User: The target is an Hpt domain-containing protein from Nocardioides, and the binder is a nanobody.

Target sequence: MSDLIDTPPAVFDPGALVSLTGHADDEEFALVLAGRYLRLLPERVRRVHAALHADDPDEAMDAVLSLKVSSNTVGAHEIATIGAAIERHLRRVDLPGAHRAAGDLPPAAERLAREISAYLAV

Starting nanobody: QVQLVESGGGLVQAGGSLRLSCAASGYTFRIIASGWYRQAPGKERELVAGILSADGFTYYADSVKGRFTISRDNAKNTVYLQMNSLKPEDTAVYYCAARGRGSGRIAYWGQGTQVTVSS

Predicted starting complex, target first:
Amino acid sequence: MSDLIDTPPAVFDPGALVSLTGHADDEEFALVLAGRYLRLLPERVRRVHAALHADDPDEAMDAVLSLKVSSNTVGAHEIATIGAAIERHLRRVDLPGAHRAAGDLPPAAERLAREISAYLAV
Amino acid sequence: QVQLVESGGGLVQAGGSLRLSCAASGYTFRIIASGWYRQAPGKERELVAGILSADGFTYYADSVKGRFTISRDNAKNTVYLQMNSLKPEDTAVYYCAARGRGSGRIAYWGQGTQVTVSS
């Protein structure tokens, strides 16, 4: 059993952004956060892969925690869950497990980019 | 409250370029995002490109990435769509659109401008 969750985590839950803002007047702030996250996502994913490729677990941990936190903030729970899995493998010094979990990031990032773009387009 | 007027459409050969303009007037300070949508005959209206007012972040439909560029001139309240390397499948009516503060969705639309790309 590789999945510890009963249901798949949401790719993108804009309700997290609404909770941060609390008001319709904060709608622009939510759009800005979503756009900024989308712009930075490729580099955040690349940073995780680069650290694992370099066999640098301290850098990998820092990169994955940055990815996980930013993802939870904007409601990108699928990516945050993948980040949590990588984090768990790193803590156990299971580098092959961390690499396998990180392999899930590219397709998840593509799904997320489509959903955030759809959110911006409404 | 907000009026949007497109211009710059026309007929162009494949591989050519056009630049669309969208001038906004009225309560333009309420606009938090602007964009271009298009509708081809028999198809649903689709996003082409958008730009956020606050920080200028831009986003594009996959079909136009690398070929189209959205930009804005805040002093003129005008949003532009530079369309390069045009293809026959880009043929459509192009609409300027804007999202107003508090609306939760696109609230303002222009009248549309025809773009026709011949092979």

What is the site like?

Expert: It spans a helical stretch from acidic E27 and E28 through hydrophobic L31 and V32 to R39, plus the target's last helix and tail, ending in L120, A121 and V122. All structures and binding effects here are computed, not measured. Numbering is sequential along each chain, with no antibody scheme.

User: Is the nanobody mutation S34T a gain-of-affinity substitution?

Expert: No, predicted affinity is about unchanged. Threonine adds a methyl group in CDR1, but neither residue touches the target consistently. The starting design stays.

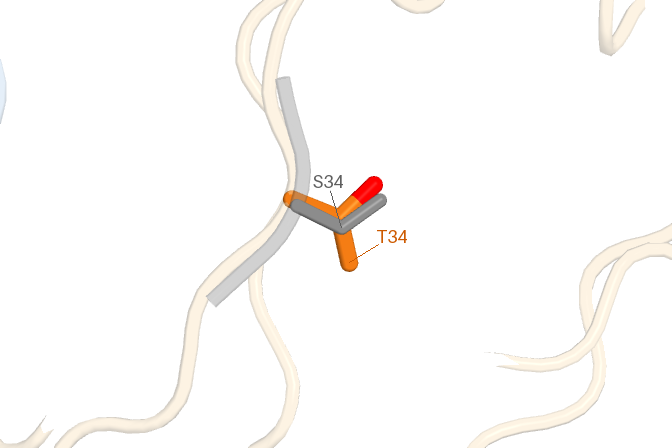
S34T, with no target residue near enough to draw; close-ups show old side chains in gray, new ones in orange and target residues in blue. Here and below, any dashes link polar atoms that lie close in one sampled model; the text follows the consensus of the predictions, so the two can differ.

User: Briefly, what is the expected effect of Y59R?

Expert: It is expected to diminish binding. In CDR2, Y59 lies against target L120 and hydrogen-bonds to its backbone. Arginine still touches L120 but bonds to the backbone of target S117 instead, and binder L47 loses contact with target A121. The aromatic ring may seat the tail better, and tyrosine stays.

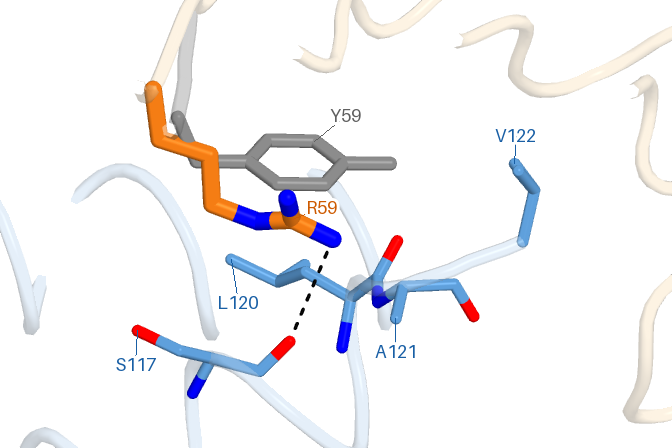
Y59R with target S117, L120, A121 and V122.

User: True or false: D55L would cost the binder some binding.

Expert: True, and the predicted loss is large. D55 in CDR2 rests against target V32. Leucine might seem a better partner for valine, yet this candidate has no reliable bound arrangement. The old contact does not explain that.

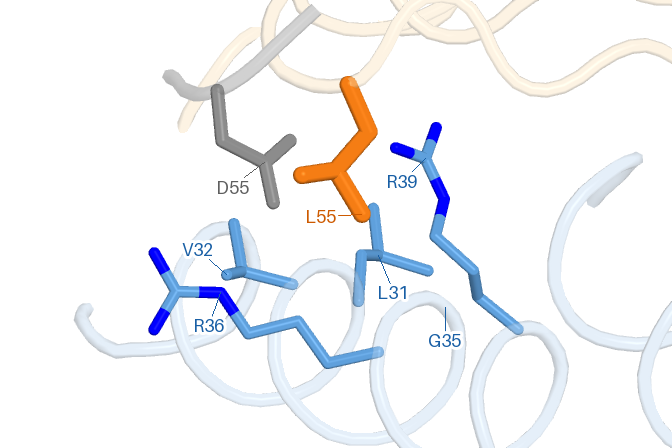
D55L with target L31, V32, G35, R36 and R39.

User: Is this binder improved by R101S?

Expert: It appears so: modelled binding improves, making this the best design so far. R101 in CDR3 forms a salt bridge with target E28, whereas serine only grazes E27. Binder R30 takes over the bridge to E28, binder Y59 gains a hydrogen bond to the backbone of target A121, and binder A97 meets target V122. On the other side, binder L47 loses target A121, and binder R99 loses its salt bridge to E27. A smaller residue may let the loops settle better around the acidic pair.

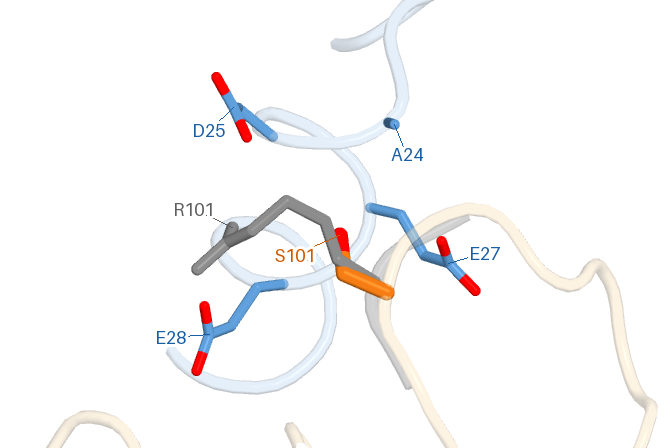
R101S with target A24, D25, E27 and E28.

User: How does I32L fare against the best design so far?

Expert: It fares worse in the predictions and is dropped. Both isomers contact target E27, E28 and L31 from CDR1, but with leucine, binder Y37 loses its contact with target V122. Moving the side chain's branch may shift the fit elsewhere.

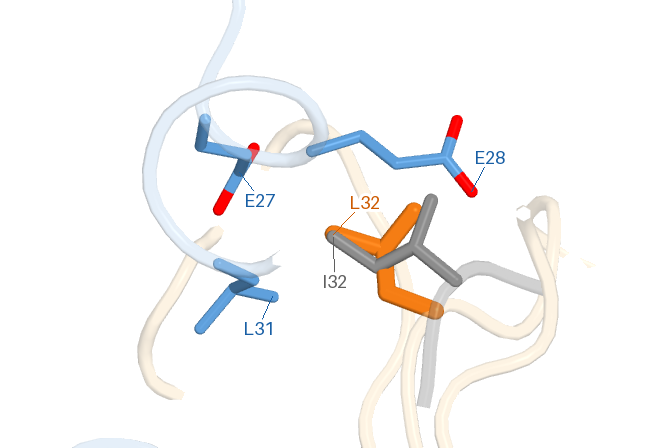
I32L with target E27, E28 and L31.

User: Do D55E, Y59H and S101E together raise affinity?

Expert: No, predicted affinity falls sharply, and no dependable complex emerges. Histidine shortens the side chain that reaches the backbones of target L120 and A121, D55E lengthens the one beside target V32, and S101E puts an acid near target E27. Any of them could contribute.

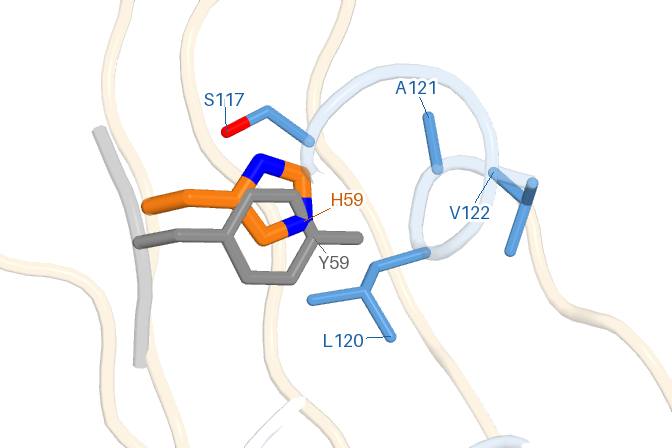
Y59H with target S117, L120, A121 and V122.

User: In short, what should R105P do to binding?

Expert: It is expected to weaken it, so arginine stays. Neither residue holds a steady target contact at this CDR3 position, and binder R99 even regains its salt bridge with target E27. The contacts leave the loss unexplained, though proline may restrict the loop's backbone.

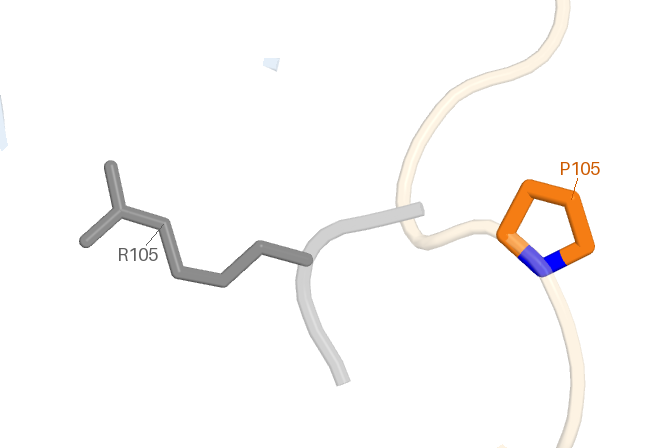
R105P, with the old binder overlaid on the new pose and no target residue near enough to draw.

User: True or false: combining R30K, I32V and L52S would preserve binding.

Expert: False; computed binding is far worse, and the binder's placement becomes uncertain. Beforehand, R30 pairs with target E28, I32 covers target E27, E28 and L31, and L52 also touches L31. Lysine keeps the charge, but valine and serine remove hydrophobic bulk around L31, a plausible cost that this candidate cannot isolate.

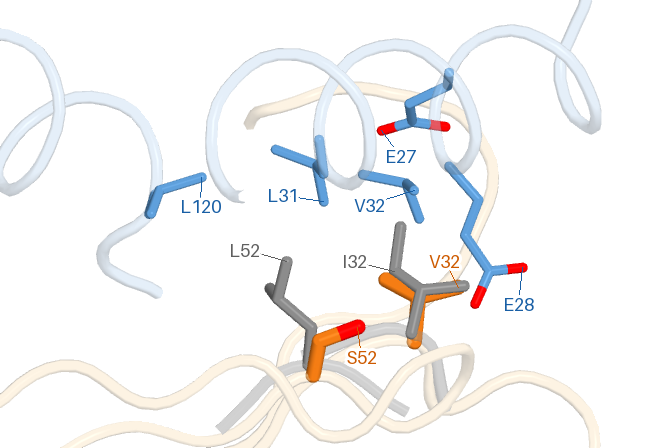
I32V and L52S, overlaid on the earlier design's pose, with target E27, E28, L31, V32 and L120.

User: Does I106T improve the binder?

Expert: It appears not; predicted binding is about the same. Neither isoleucine nor the more polar threonine engages the target steadily here, which may explain the tolerance, although binder Y37 loses contact with target V122. R101S remains the only mutation carried forward.

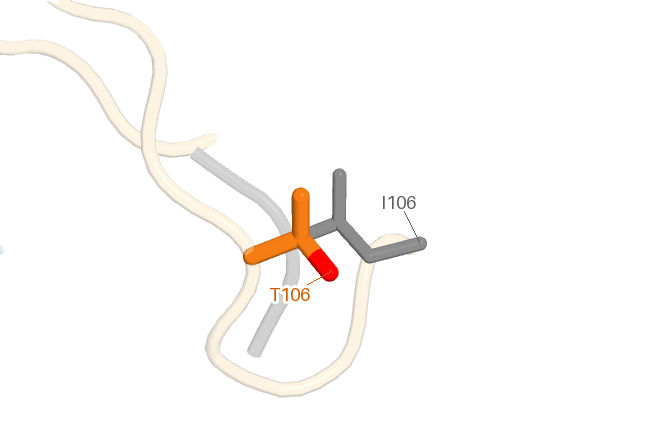
I106T, with no target residue near enough to draw.

User: How does a candidate with A33W, A98W and R99Y compare?

Expert: It fares far worse in the modelling, with no convincing docked position. The original residues only brush the target: A33 at L120 and V122, A98 at V122, and R99 at L31 and V122. Three large aromatic groups may crowd the target's tail or the binder's own loops, but their effects cannot be separated.

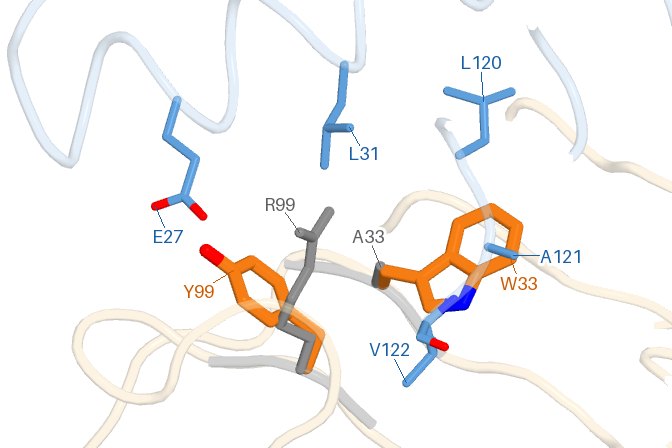
R99Y and A33W, overlaid on the earlier design's pose, with target E27, L31, L120, A121 and V122.

User: Is the set I32R, A54D and F57E a gain in affinity?

Expert: No, it greatly reduces predicted affinity and leaves the new contacts undefined. I32 normally lies against target E27, E28 and L31. A54 touches E28 and hydrogen-bonds to it through its own backbone, while F57 covers target G35, L38, R39 and L120. All three nonpolar side chains become charged. Burying charges is costly, and aspartate could repel E28, but no single mutation can be blamed.

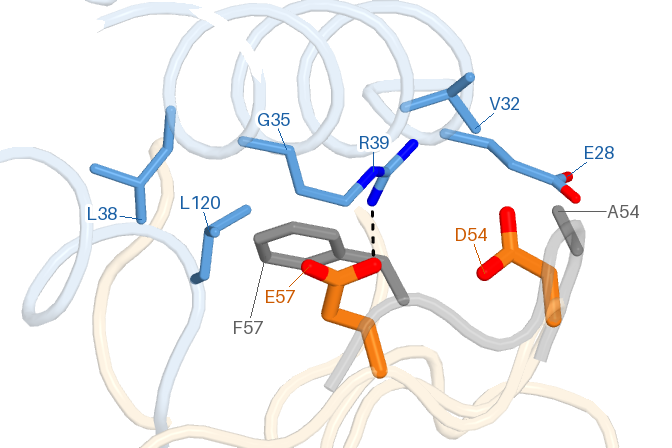
F57E and A54D with target E28, V32, G35, L38, R39 and L120.

User: What is the expected effect of R30S, Y59I and G102E together?

Expert: They are expected to diminish binding greatly, with no trustworthy pose. Serine cannot replace R30's salt bridge to target E28, and isoleucine lacks Y59's hydroxyl for bonding to the target's backbone. The backbone of G102 bonds to target E27, so glutamate there may bring like charges together. Each is a possible cause.

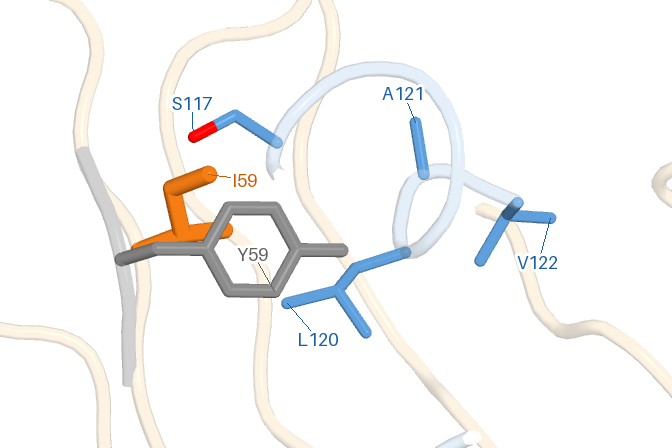
Y59I, overlaid on the earlier design's pose, with target S117, L120, A121 and V122.

User: True or false: I32K, F57L and S101G would cost some binding.

Expert: True, much of the predicted binding is lost, and the complex is poorly defined. Lysine puts a charge where I32 meets target L31, leucine removes the flat ring lying over target G35 and its neighbours, and glycine may loosen CDR3 where S101 skims target E27. Their separate shares are unknown.

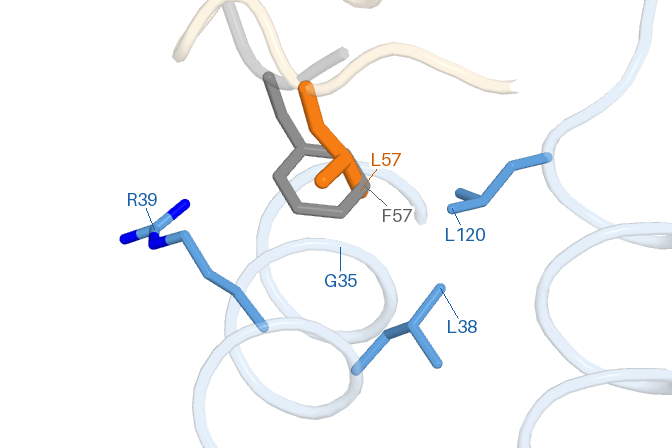
F57L with target G35, L38, R39 and L120.

User: Is the binder improved by S34A, D55F and R99G?

Expert: It appears not; computed binding worsens greatly, with no settled placement. S34 and R99 have only glancing contacts to lose, both with target V122 and R99 also with L31. D55F puts a bulky hydrophobic group beside target V32, echoing D55L, although the other two mutations may also matter.

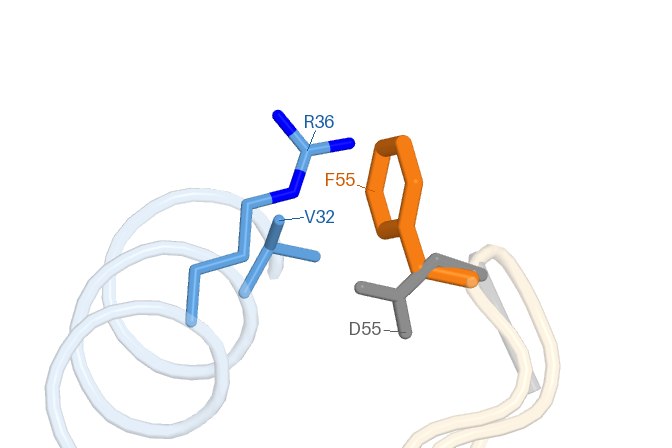
D55F, overlaid on the earlier design's pose, with target V32 and R36.

User: How does the candidate with I32L, A33G and S34T fare?

Expert: It fares better in the predictions and, with R101S retained, becomes the best design so far. L32 keeps the contacts with target E27, E28 and L31, while G33 and T34 give up faint contacts with the target's C-terminal end. The gains lie elsewhere: binder Y37 and L47 now meet target A121, and binder L52 reaches target L120.

I32L alone is predicted to hurt, and S34T is neutral in the starting design. Glycine may give its neighbours room to adjust, but A33G is never tested alone, so the credit belongs to the combination.

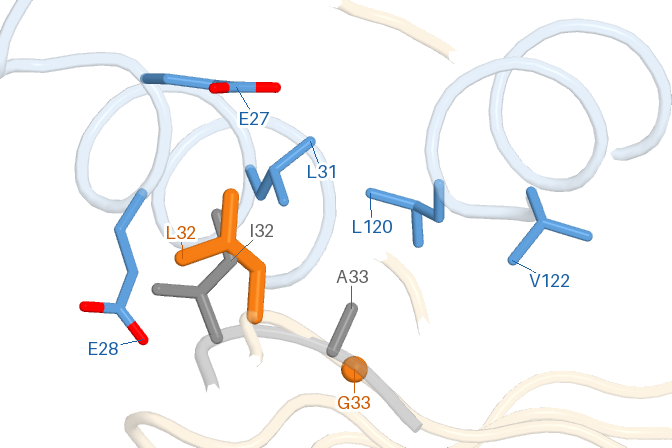
I32L and A33G with target E27, E28, L31, L120 and V122.

User: Is D55I a gain-of-affinity mutation?

Expert: No, predicted affinity drops steeply, so aspartate stays. D55 now only grazes target V32 and R39, yet isoleucine leaves no credible bound pose. Such light contacts do not explain the loss. Perhaps a short acidic side chain supports the CDR2 turn or complements the nearby target arginines.

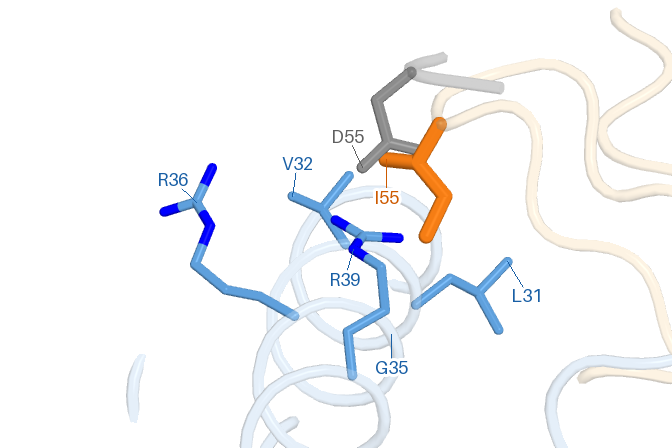
D55I with target L31, V32, G35, R36 and R39.

User: Which design is best overall?

Expert: The one carrying I32L, A33G, S34T and R101S. It is predicted to bind far better than the start, with moderate confidence in its interface.

Final sequence: QVQLVESGGGLVQAGGSLRLSCAASGYTFRILGTGWYRQAPGKERELVAGILSADGFTYYADSVKGRFTISRDNAKNTVYLQMNSLKPEDTAVYYCAARGSGSGRIAYWGQGTQVTVSS

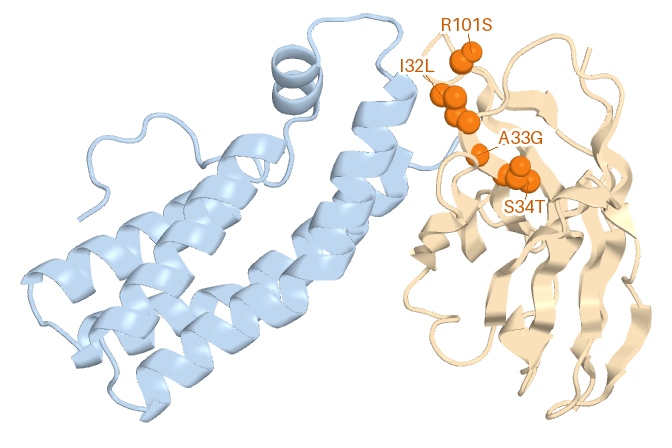
The whole final complex, with the target pale blue, the binder pale orange and side chains that differ from the start as orange spheres.

User: What does this target want from a binder?

Expert: The predictions favor a hydrophobic centre with polar partners around it. Binder L32 and L52 supply aliphatic side chains against target L31, small A54 sits against E28, and aromatic F57 spans G35, L38, R39 and L120. The target's acidic pair takes salt bridges from binder arginines, E28 from R30 and E27 from R99, and E27 also bonds to the backbone of binder G102.

The target's C-terminal end favors side chains that hydrogen-bond to its backbone, here binder Y37, Y59, R99 and R105. Its last two residues also receive nonpolar cover, A121 from binder L47 and V122 from binder A97, A107 and W109. Binder D62 adds a salt bridge to target R114.

The predictions also favor serine over arginine at binder position 101, aspartate at 55, and L32, G33 and T34 as a set. They disfavor hydrophobic replacements at 55, arginine at 59 and proline at 105. On the weaker evidence of combined mutations, they also disfavor charging or shrinking the hydrophobic centre, adding acids near target E27 and E28, and placing large aromatics at binder positions 33, 98 and 99.